Scientist: The target is the arsenical resistance operon repressor, with this sequence: MREPLNATSAIEMAARFKALADPVRLQLLSSVASHAGGEACVCDISARVEVSQPTISHHLKVLRDAGLLTSQRRASWVYYAVVPAALNALSTLLSVQADTAPTAGAPA

The starting nanobody, numbered sequentially along its chain, is: QVQLVESGGGLVQAGGSLRLSCAASGRTLDSGVLGWFRQAPGKERDIVAAILLSDGDTYYADSVKGRFTISRDNAKNTVYLQMNSLKPEDTAVYYCNALNLPYSSDERLKSWGQGTQVTVSS

Predicted starting complex, target first:
């Protein structure tokens, strides 16, 4: 049986969910995650969404500040990479244990 | 490398106030989540308050909500915990640290400073 979140973990998770609660940020995260190695340069990320570059830069910063992305400058470009451990922690929190939801397969 | 140093603790009577400081060196506090924690003798270290440095959103433990305020001063690269209406149960060593989940071997969450003692007499 999974232990309930303690207050520290709840605050950290809430900050991450707050960062994800935006359609553009979900698109950006999904885009970065779909690239080889889970990373993409800002130029490739920009080409896939219908918002301005300053808006994209803002959203990427929000995701990075929440620990969902890292960034690295390589020459004249900035690359963003997903943090797999952070994504896995969110997925684990949201998953329903088989013992707590035995009929999940029937209605799914 | 960032270092966080707590200060501002002391002995105060119940109902009194103190302001704790968490001074950073090595980098600017402009991103991430910074938290104040406390640990009373024989108790586990519990979070008291946190601030999301990018937008200033704050979080408080129920036991301190309305009495404590977390804030920051970018010019001084410092985060504060203003503690008002102090109670004897607030007596503890107070620490600040980053609330980054361990998505790497980041030692900051494990590497606690000396803390600053707050003692509230009845």
């Amino acid at each position: 049986m999974r232990e309930p979140l303690n207050a520290t973990s709840a605050i950290e998770m809430a900050a991450r969910f707050k960062a994800l609660a935006d359609p553009v940020r979900l698109q950006l995260l999904s885009s970065v995650a779909s690239h080889a190695g889970g990373e993409a340069c800002v130029c490739d990320i920009s080409a896939r969404v219908e918002v301005s570059q300053p808006t994209i830069s803002h959203h990427l910063k929000v995701l990075r500040d929440a620990g969902l992305l890292t960034s690295q400058r390589r020459a004249s470009w900035v690359y963003y990479a997903v943090v797999p451990a952070a994504l896995n922690a969110l997925s684990t929190l949201l998953s329903v244990q088989a013992d707590t939801a035995p009929t999940a397969g029937a209605p799914a | 490398q960032v270092q966080l140093v707590e200060s501002g603790g002391g002995l105060v009577q119940a109902g009194g106030s103190l302001r704790l400081s968490c001074a950073a060196s090595g980098r600017t506090l402009d991103s991430g989540v910074l938290g104040w924690f406390r640990q009373a003798p024989g108790k586990e270290r519990d979070i008291v308050a946190a601030i999301l440095l990018s937008d200033g959103d704050t979080y408080y433990a129920d036991s301190v909500k309305g009495r404590f305020t977390i804030s920051r001063d970018n010019a001084k690269n410092t985060v504060y915990l203003q503690m008002n209406s102090l109670k004897p149960e607030d007596t503890a060593v107070y620490y600040c640290n980053a609330l980054n989940l361990p998505y790497s071997s980041d030692e900051r969450l494990k590497s606690w400073g000396q803390g600053t003692q707050v003692t509230v007499s009845s």

Every structure and every verdict on binding here comes from prediction, not measurement.

What happens in the first round, with phenylalanine in place of the binder's Leu99, in CDR3?

Colleague: The edit is predicted to be harmless, with no real gain. The ring covers the same target residues as the leucine: Thr8, Ile11 and Glu12. Binder Asn100 gains a hydrogen bond to target Arg16, while binder Tyr103 loses contact with target Ala85 and Ala86. The starting design remains the running best.

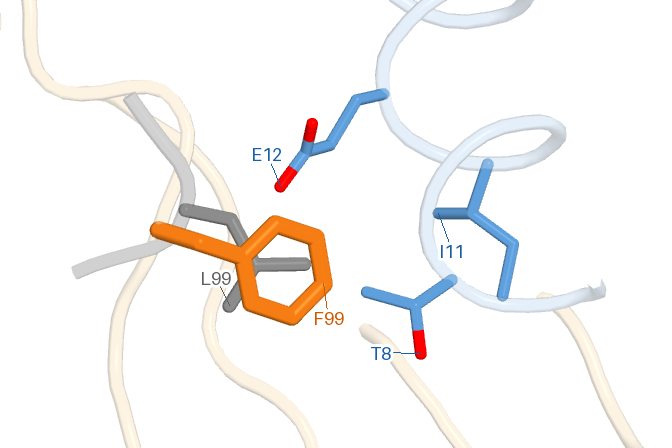
Phenylalanine in place of binder Leu99 beside target Thr8, Ile11 and Glu12, with the old side chain gray, the new one orange and the target's residues blue. Only one of the repeated predictions is pictured each time, with dashes for its possible hydrogen bonds; a bond that most other predictions lack is treated as absent in the text.

Scientist: And arginine in place of Leu99?

Colleague: That is also predicted to be harmless. Arginine forms a salt bridge with target Glu12 but gives up the packing on Thr8 and Ile11, so the gain and loss may cancel. Leucine stays.

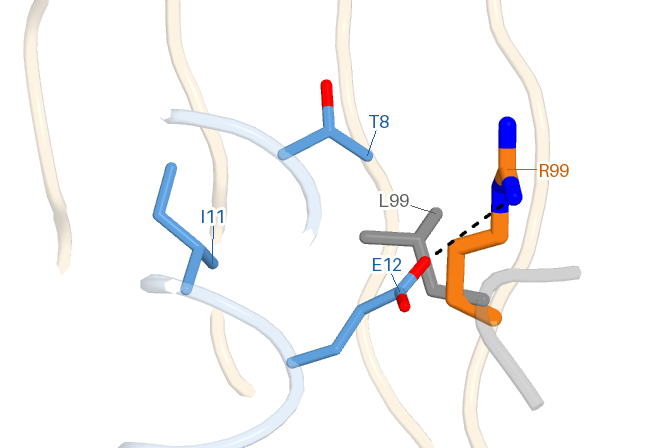
Arginine in place of binder Leu99, with target Thr8, Ile11 and Glu12.

Scientist: What about phenylalanine in place of Leu52, in CDR2?

Colleague: This one is predicted to be helpful. The leucine has no steady contact with the target, whereas the ring lies against Ile11, Ala14, Ala15 and Lys18 on a target helix. Small alanines leave room for a large, flat side chain, which probably buries this mostly nonpolar surface. Binder Ser31 also picks up target Val62. The design with Phe52 becomes the running best.

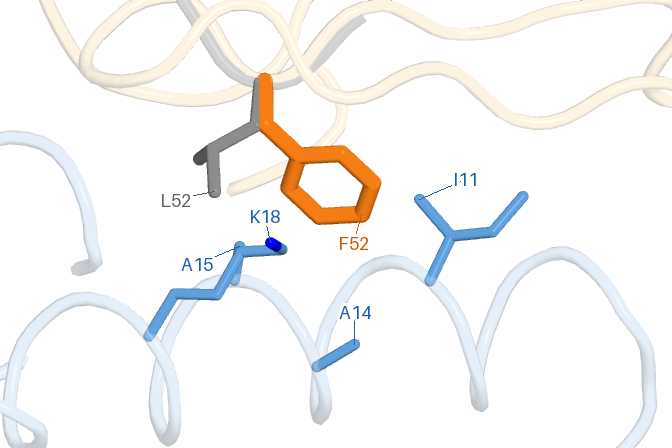
Phenylalanine in place of binder Leu52, with the old binder laid onto the new pose and target Ile11, Ala14, Ala15 and Lys18 drawn.

Scientist: How does aspartate in place of Ser31, in CDR1, fare?

Colleague: It is predicted to be harmful. The serine packs against target Val62 and Asp65 and hydrogen-bonds to Asp65. Aspartate gains a salt bridge with target Lys61, but loses the hydrogen bond and the Val62 contact, and puts a negative charge beside Asp65. Binder Val33 also comes off target Ala15. Repulsion and lost contacts seem to outweigh the new pairing, and serine stays.

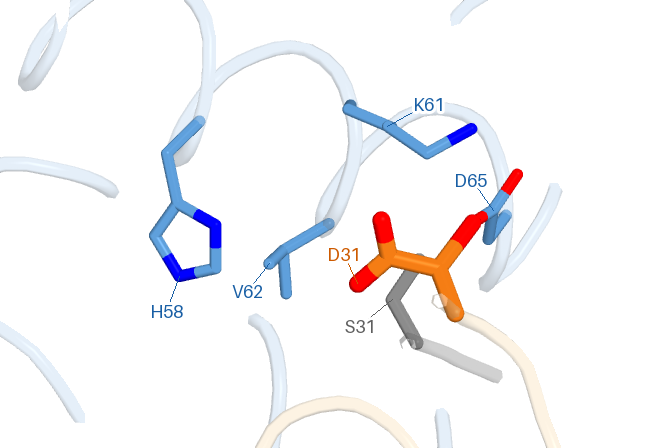
Aspartate in place of binder Ser31, with target His58, Lys61, Val62 and Asp65.

Scientist: What does phenylalanine in place of Leu101, in CDR3, do?

Colleague: The prediction is that it is harmless. The leucine only grazes target Glu12 and Arg16, and the ring finds no lasting contact, so little seems to be at stake. The running best is unchanged.

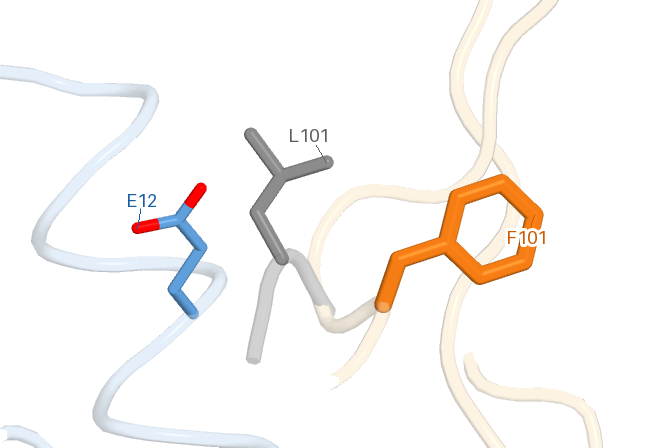
Phenylalanine in place of binder Leu101, with target Glu12.

Scientist: And arginine in place of Tyr103, in the same loop?

Colleague: It is predicted to be harmless too, and is not kept. The tyrosine rests on target Ala85 and Ala86, while arginine makes no steady contact. A backbone hydrogen bond appears between binder Asn100 and target Gly67, which may compensate.

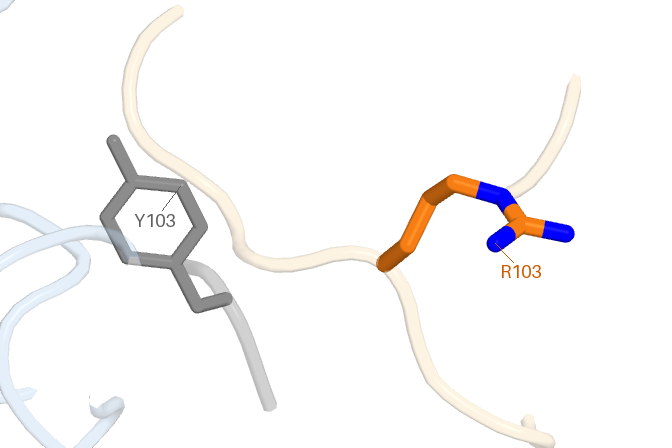
Arginine in place of binder Tyr103, with the old binder laid onto the new pose and no target residue close enough to draw.

Scientist: This round pairs leucine in place of Ala50, in CDR2, with tryptophan in place of Tyr103. What follows?

Colleague: Together they are predicted to be severely harmful. Beforehand, Ala50 sits against target Ile11 and Tyr103 against target Ala85 and Ala86; afterwards, the binder cannot be placed with confidence. Both edits add bulk, so crowding is plausible, but neither can be singled out. Both are dropped.

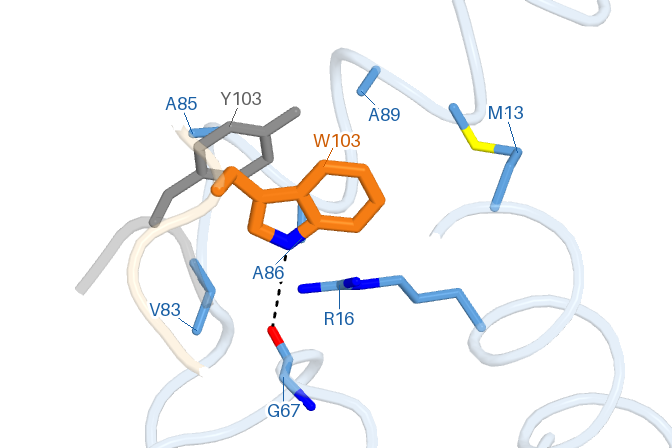
Tryptophan in place of binder Tyr103, with target residues including Arg16, Val83, Ala85 and Ala86.

Scientist: What about serine in place of Asp30, in CDR1, together with histidine in place of Phe52?

Colleague: This pair is predicted to be very harmful. Asp30 has a salt bridge with target Lys61, though it also lies near the like-charged Asp65, and Phe52 covers the target patch from Ile11 to Lys18. With both edits, no reliable pose emerges. Serine removes a charge, and the smaller, more polar histidine may suit that patch poorly, but their effects cannot be separated. Neither is kept.

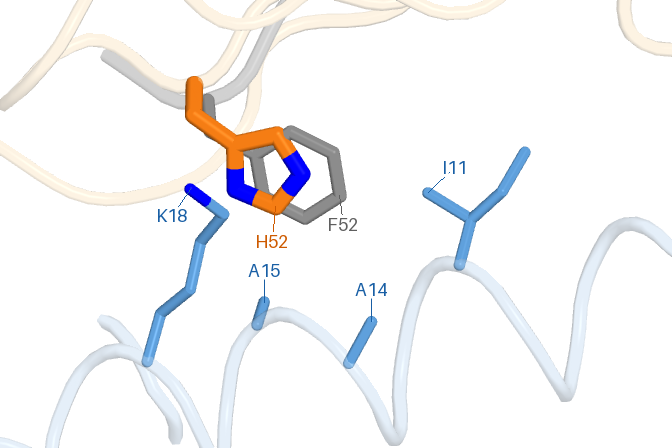
Histidine in place of binder Phe52, with target Ile11, Ala14, Ala15 and Lys18.

Scientist: And asparagine in place of Asp55, in CDR2?

Colleague: That edit is predicted to be strongly harmful. The aspartate forms a salt bridge with target Lys18, and with asparagine the modelled complex has no trustworthy arrangement. The two side chains are almost the same shape, which suggests that the negative charge matters. Aspartate stays.

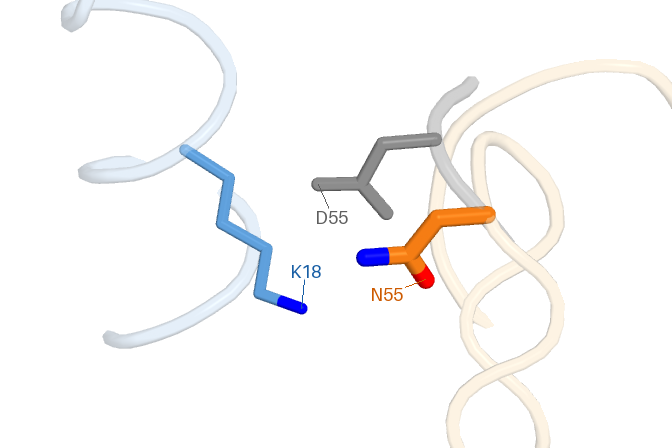
Asparagine in place of binder Asp55, with target Lys18.

Scientist: What comes of proline in place of Gly32, in CDR1, plus phenylalanine in place of Tyr59, in CDR2?

Colleague: The combination is predicted to be helpful. Glycine hardly reaches target Asp65, whereas proline packs against Ala15, Asp65 and Ala66 and may stiffen the loop. Phenylalanine keeps the tyrosine's contact with target Ile11 and adds Ala7, nonpolar neighbours that suit a ring without a hydroxyl. Binder Ser31 loses its contacts with target Val62 and Asp65, hydrogen bond included. Neither edit can take the credit alone, and both enter the running best.

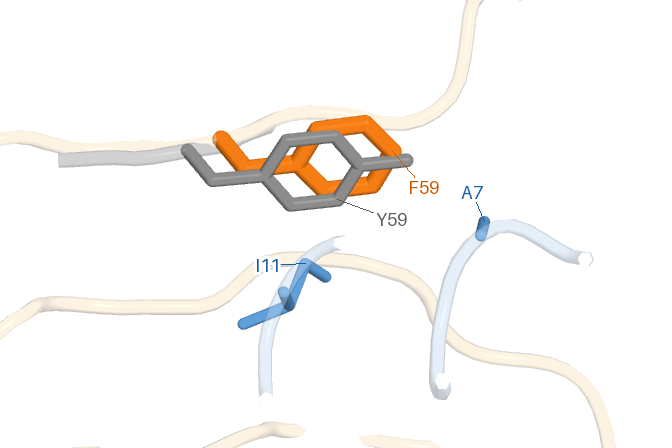
Phenylalanine in place of binder Tyr59, with target Ala7 and Ile11.

Scientist: How does lysine in place of Leu99 do?

Colleague: It is predicted to be harmful, so leucine stays. The leucine now packs on target Ile11 and Glu12; lysine merely brushes Glu12, and binder Tyr103 loses target Arg16 and Ala86. Unlike the earlier arginine, lysine forms no salt bridge, so it apparently has nothing to offset the lost packing.

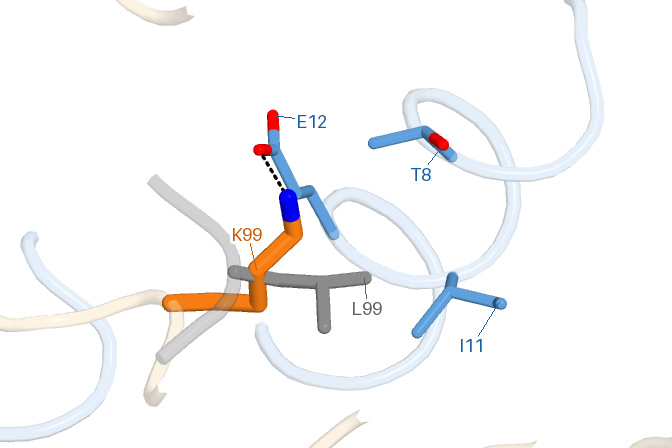
Lysine in place of binder Leu99, with target Thr8, Ile11 and Glu12.

Scientist: And phenylalanine in place of Leu99 again, on the present running best?

Colleague: Here it is predicted to be helpful, and it is carried forward. The ring keeps target Ile11 and Glu12 and adds Thr8, although binder Asp30 loses its salt bridge with target Lys61 and binder Pro32 leaves target Ala15. In the first round leucine already reached Thr8, which may be why the ring offered no advantage then. An edit's value can depend on the rest of the binder.

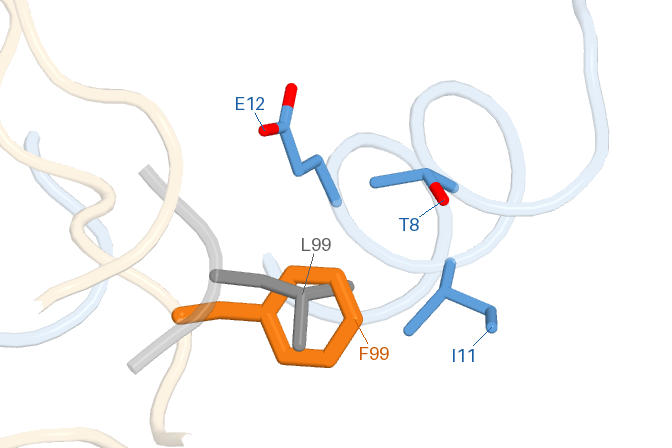
Phenylalanine in place of binder Leu99, with target Thr8, Ile11 and Glu12.

Scientist: What about tyrosine in place of Asp55?

Colleague: The predictions call it harmful, and it is set aside. Tyrosine still packs on target Lys18 and hydrogen-bonds to its backbone, but the salt bridge is gone. As with asparagine, losing the charge seems costly, though the ring's contacts may soften the loss.

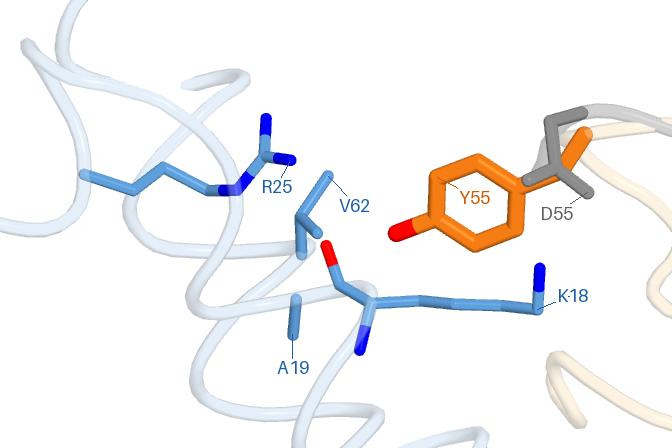
Tyrosine in place of binder Asp55, with target Lys18, Ala19, Arg25 and Val62.

Scientist: What happens with methionine in place of Phe59?

Colleague: Methionine is predicted to be harmful. It holds on to target Ile11 but loses Ala7, and a new contact between binder Val33 and Ile11 does not make up the difference. A flexible chain probably covers this surface less well than the flat ring, which stays.

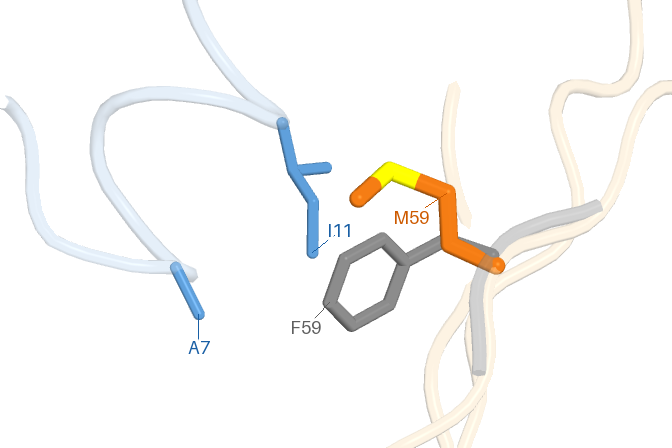
Methionine in place of binder Phe59, with target Ala7 and Ile11.

Scientist: And tryptophan in place of Asp30, along with aspartate in place of Pro102, in CDR3?

Colleague: Jointly they are predicted to be harmless, and neither is adopted. Asp30 by now only skims target Lys61 and Asp65, and tryptophan skims Asp65 alone. Pro102 lightly touches target Arg64, Asp65 and Gly67, while aspartate has no steady partner. Both positions appear peripheral in this design.

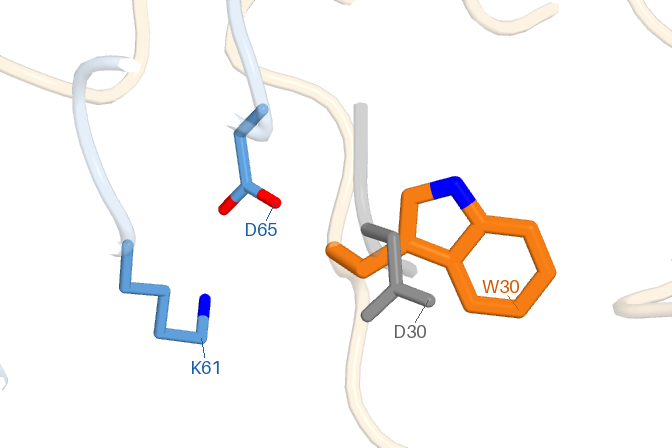
Tryptophan in place of binder Asp30, with target Lys61 and Asp65.

Scientist: How about phenylalanine in place of Val33, in CDR1?

Colleague: It is predicted to be highly harmful, and valine stays. The valine makes only glancing contact with target Ile11 and Ala15, yet with the ring no convincing pose is found. There may be no room for it beside the helix or within the binder. Light contact need not mean free space.

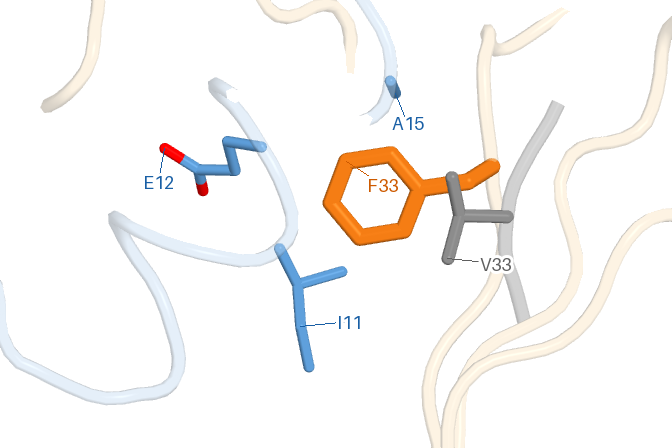
Phenylalanine in place of binder Val33, with target Ile11, Glu12 and Ala15.

Scientist: What does valine in place of Phe59 give?

Colleague: That change is predicted to be harmful. Like methionine, valine keeps target Ile11 and loses Ala7. Being nonpolar is apparently not enough, since of the residues tried here only phenylalanine spans both. It remains in the running best.

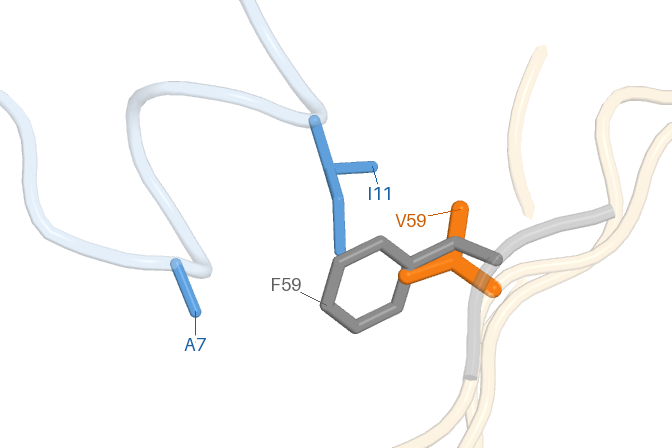
Valine in place of binder Phe59, with target Ala7 and Ile11.

Scientist: And lysine in place of Arg108, in CDR3?

Colleague: The swap is predicted to be harmless. Lysine preserves both the hydrogen bond to target Ser9 and the salt bridge with target Glu12, so either long, positive side chain seems to serve. Arginine is retained.

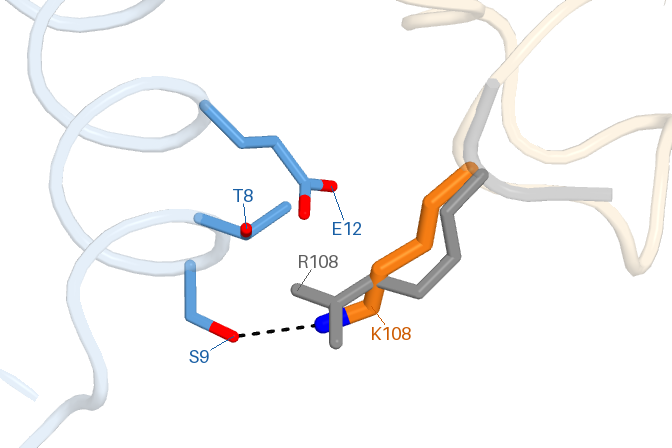
Lysine in place of binder Arg108, with target Thr8, Ser9 and Glu12.

Scientist: Which design is best overall?

Colleague: The one carrying Pro32, Phe52, Phe59 and Phe99. It is predicted to bind far better than the start, though its modelled interface is only moderately confident. Its sequence is: QVQLVESGGGLVQAGGSLRLSCAASGRTLDSPVLGWFRQAPGKERDIVAAIFLSDGDTFYADSVKGRFTISRDNAKNTVYLQMNSLKPEDTAVYYCNAFNLPYSSDERLKSWGQGTQVTVSS

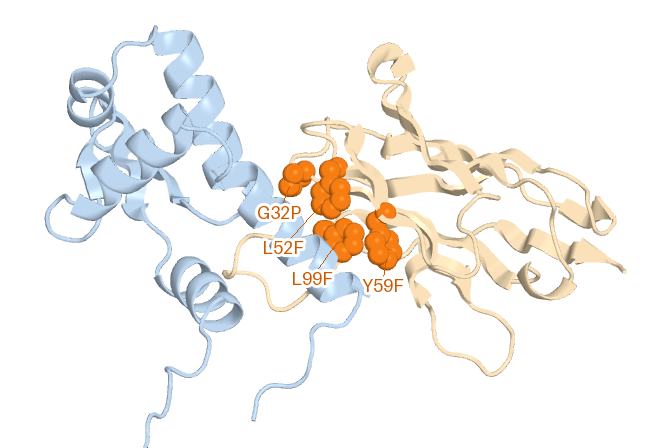
The whole final complex, with the target pale blue, the binder pale orange and the side chains that differ from the start as orange spheres.

Scientist: So what does this target want from a binder?

Colleague: The predictions favor nonpolar cover for the target helix around Ile11. Binder Phe52 lies across Ile11, Ala14, Ala15 and Lys18, Phe59 spans Ala7 and Ile11, and Phe99 covers Thr8, Ile11 and Glu12. The binder's Ala50 and framework Ile47 also meet Ile11.

Around that patch, they favor matched charges: a negative side chain at binder position 55, joining Asp57 against target Lys18, and arginine or lysine at 108 for target Glu12 and Ser9. Binder Pro32, favored only in company with Phe59, rests on target Asp65. Binder Leu101 and Tyr103 reach target Arg16 in the final model, but each tolerated a replacement earlier.

The predictions argue against removing the charge at binder position 55, putting aspartate at 31 beside target Asp65, forcing a bulky ring into 33, trading the ring at 59 for methionine or valine, and giving up packing at 99 for a charge that finds no partner.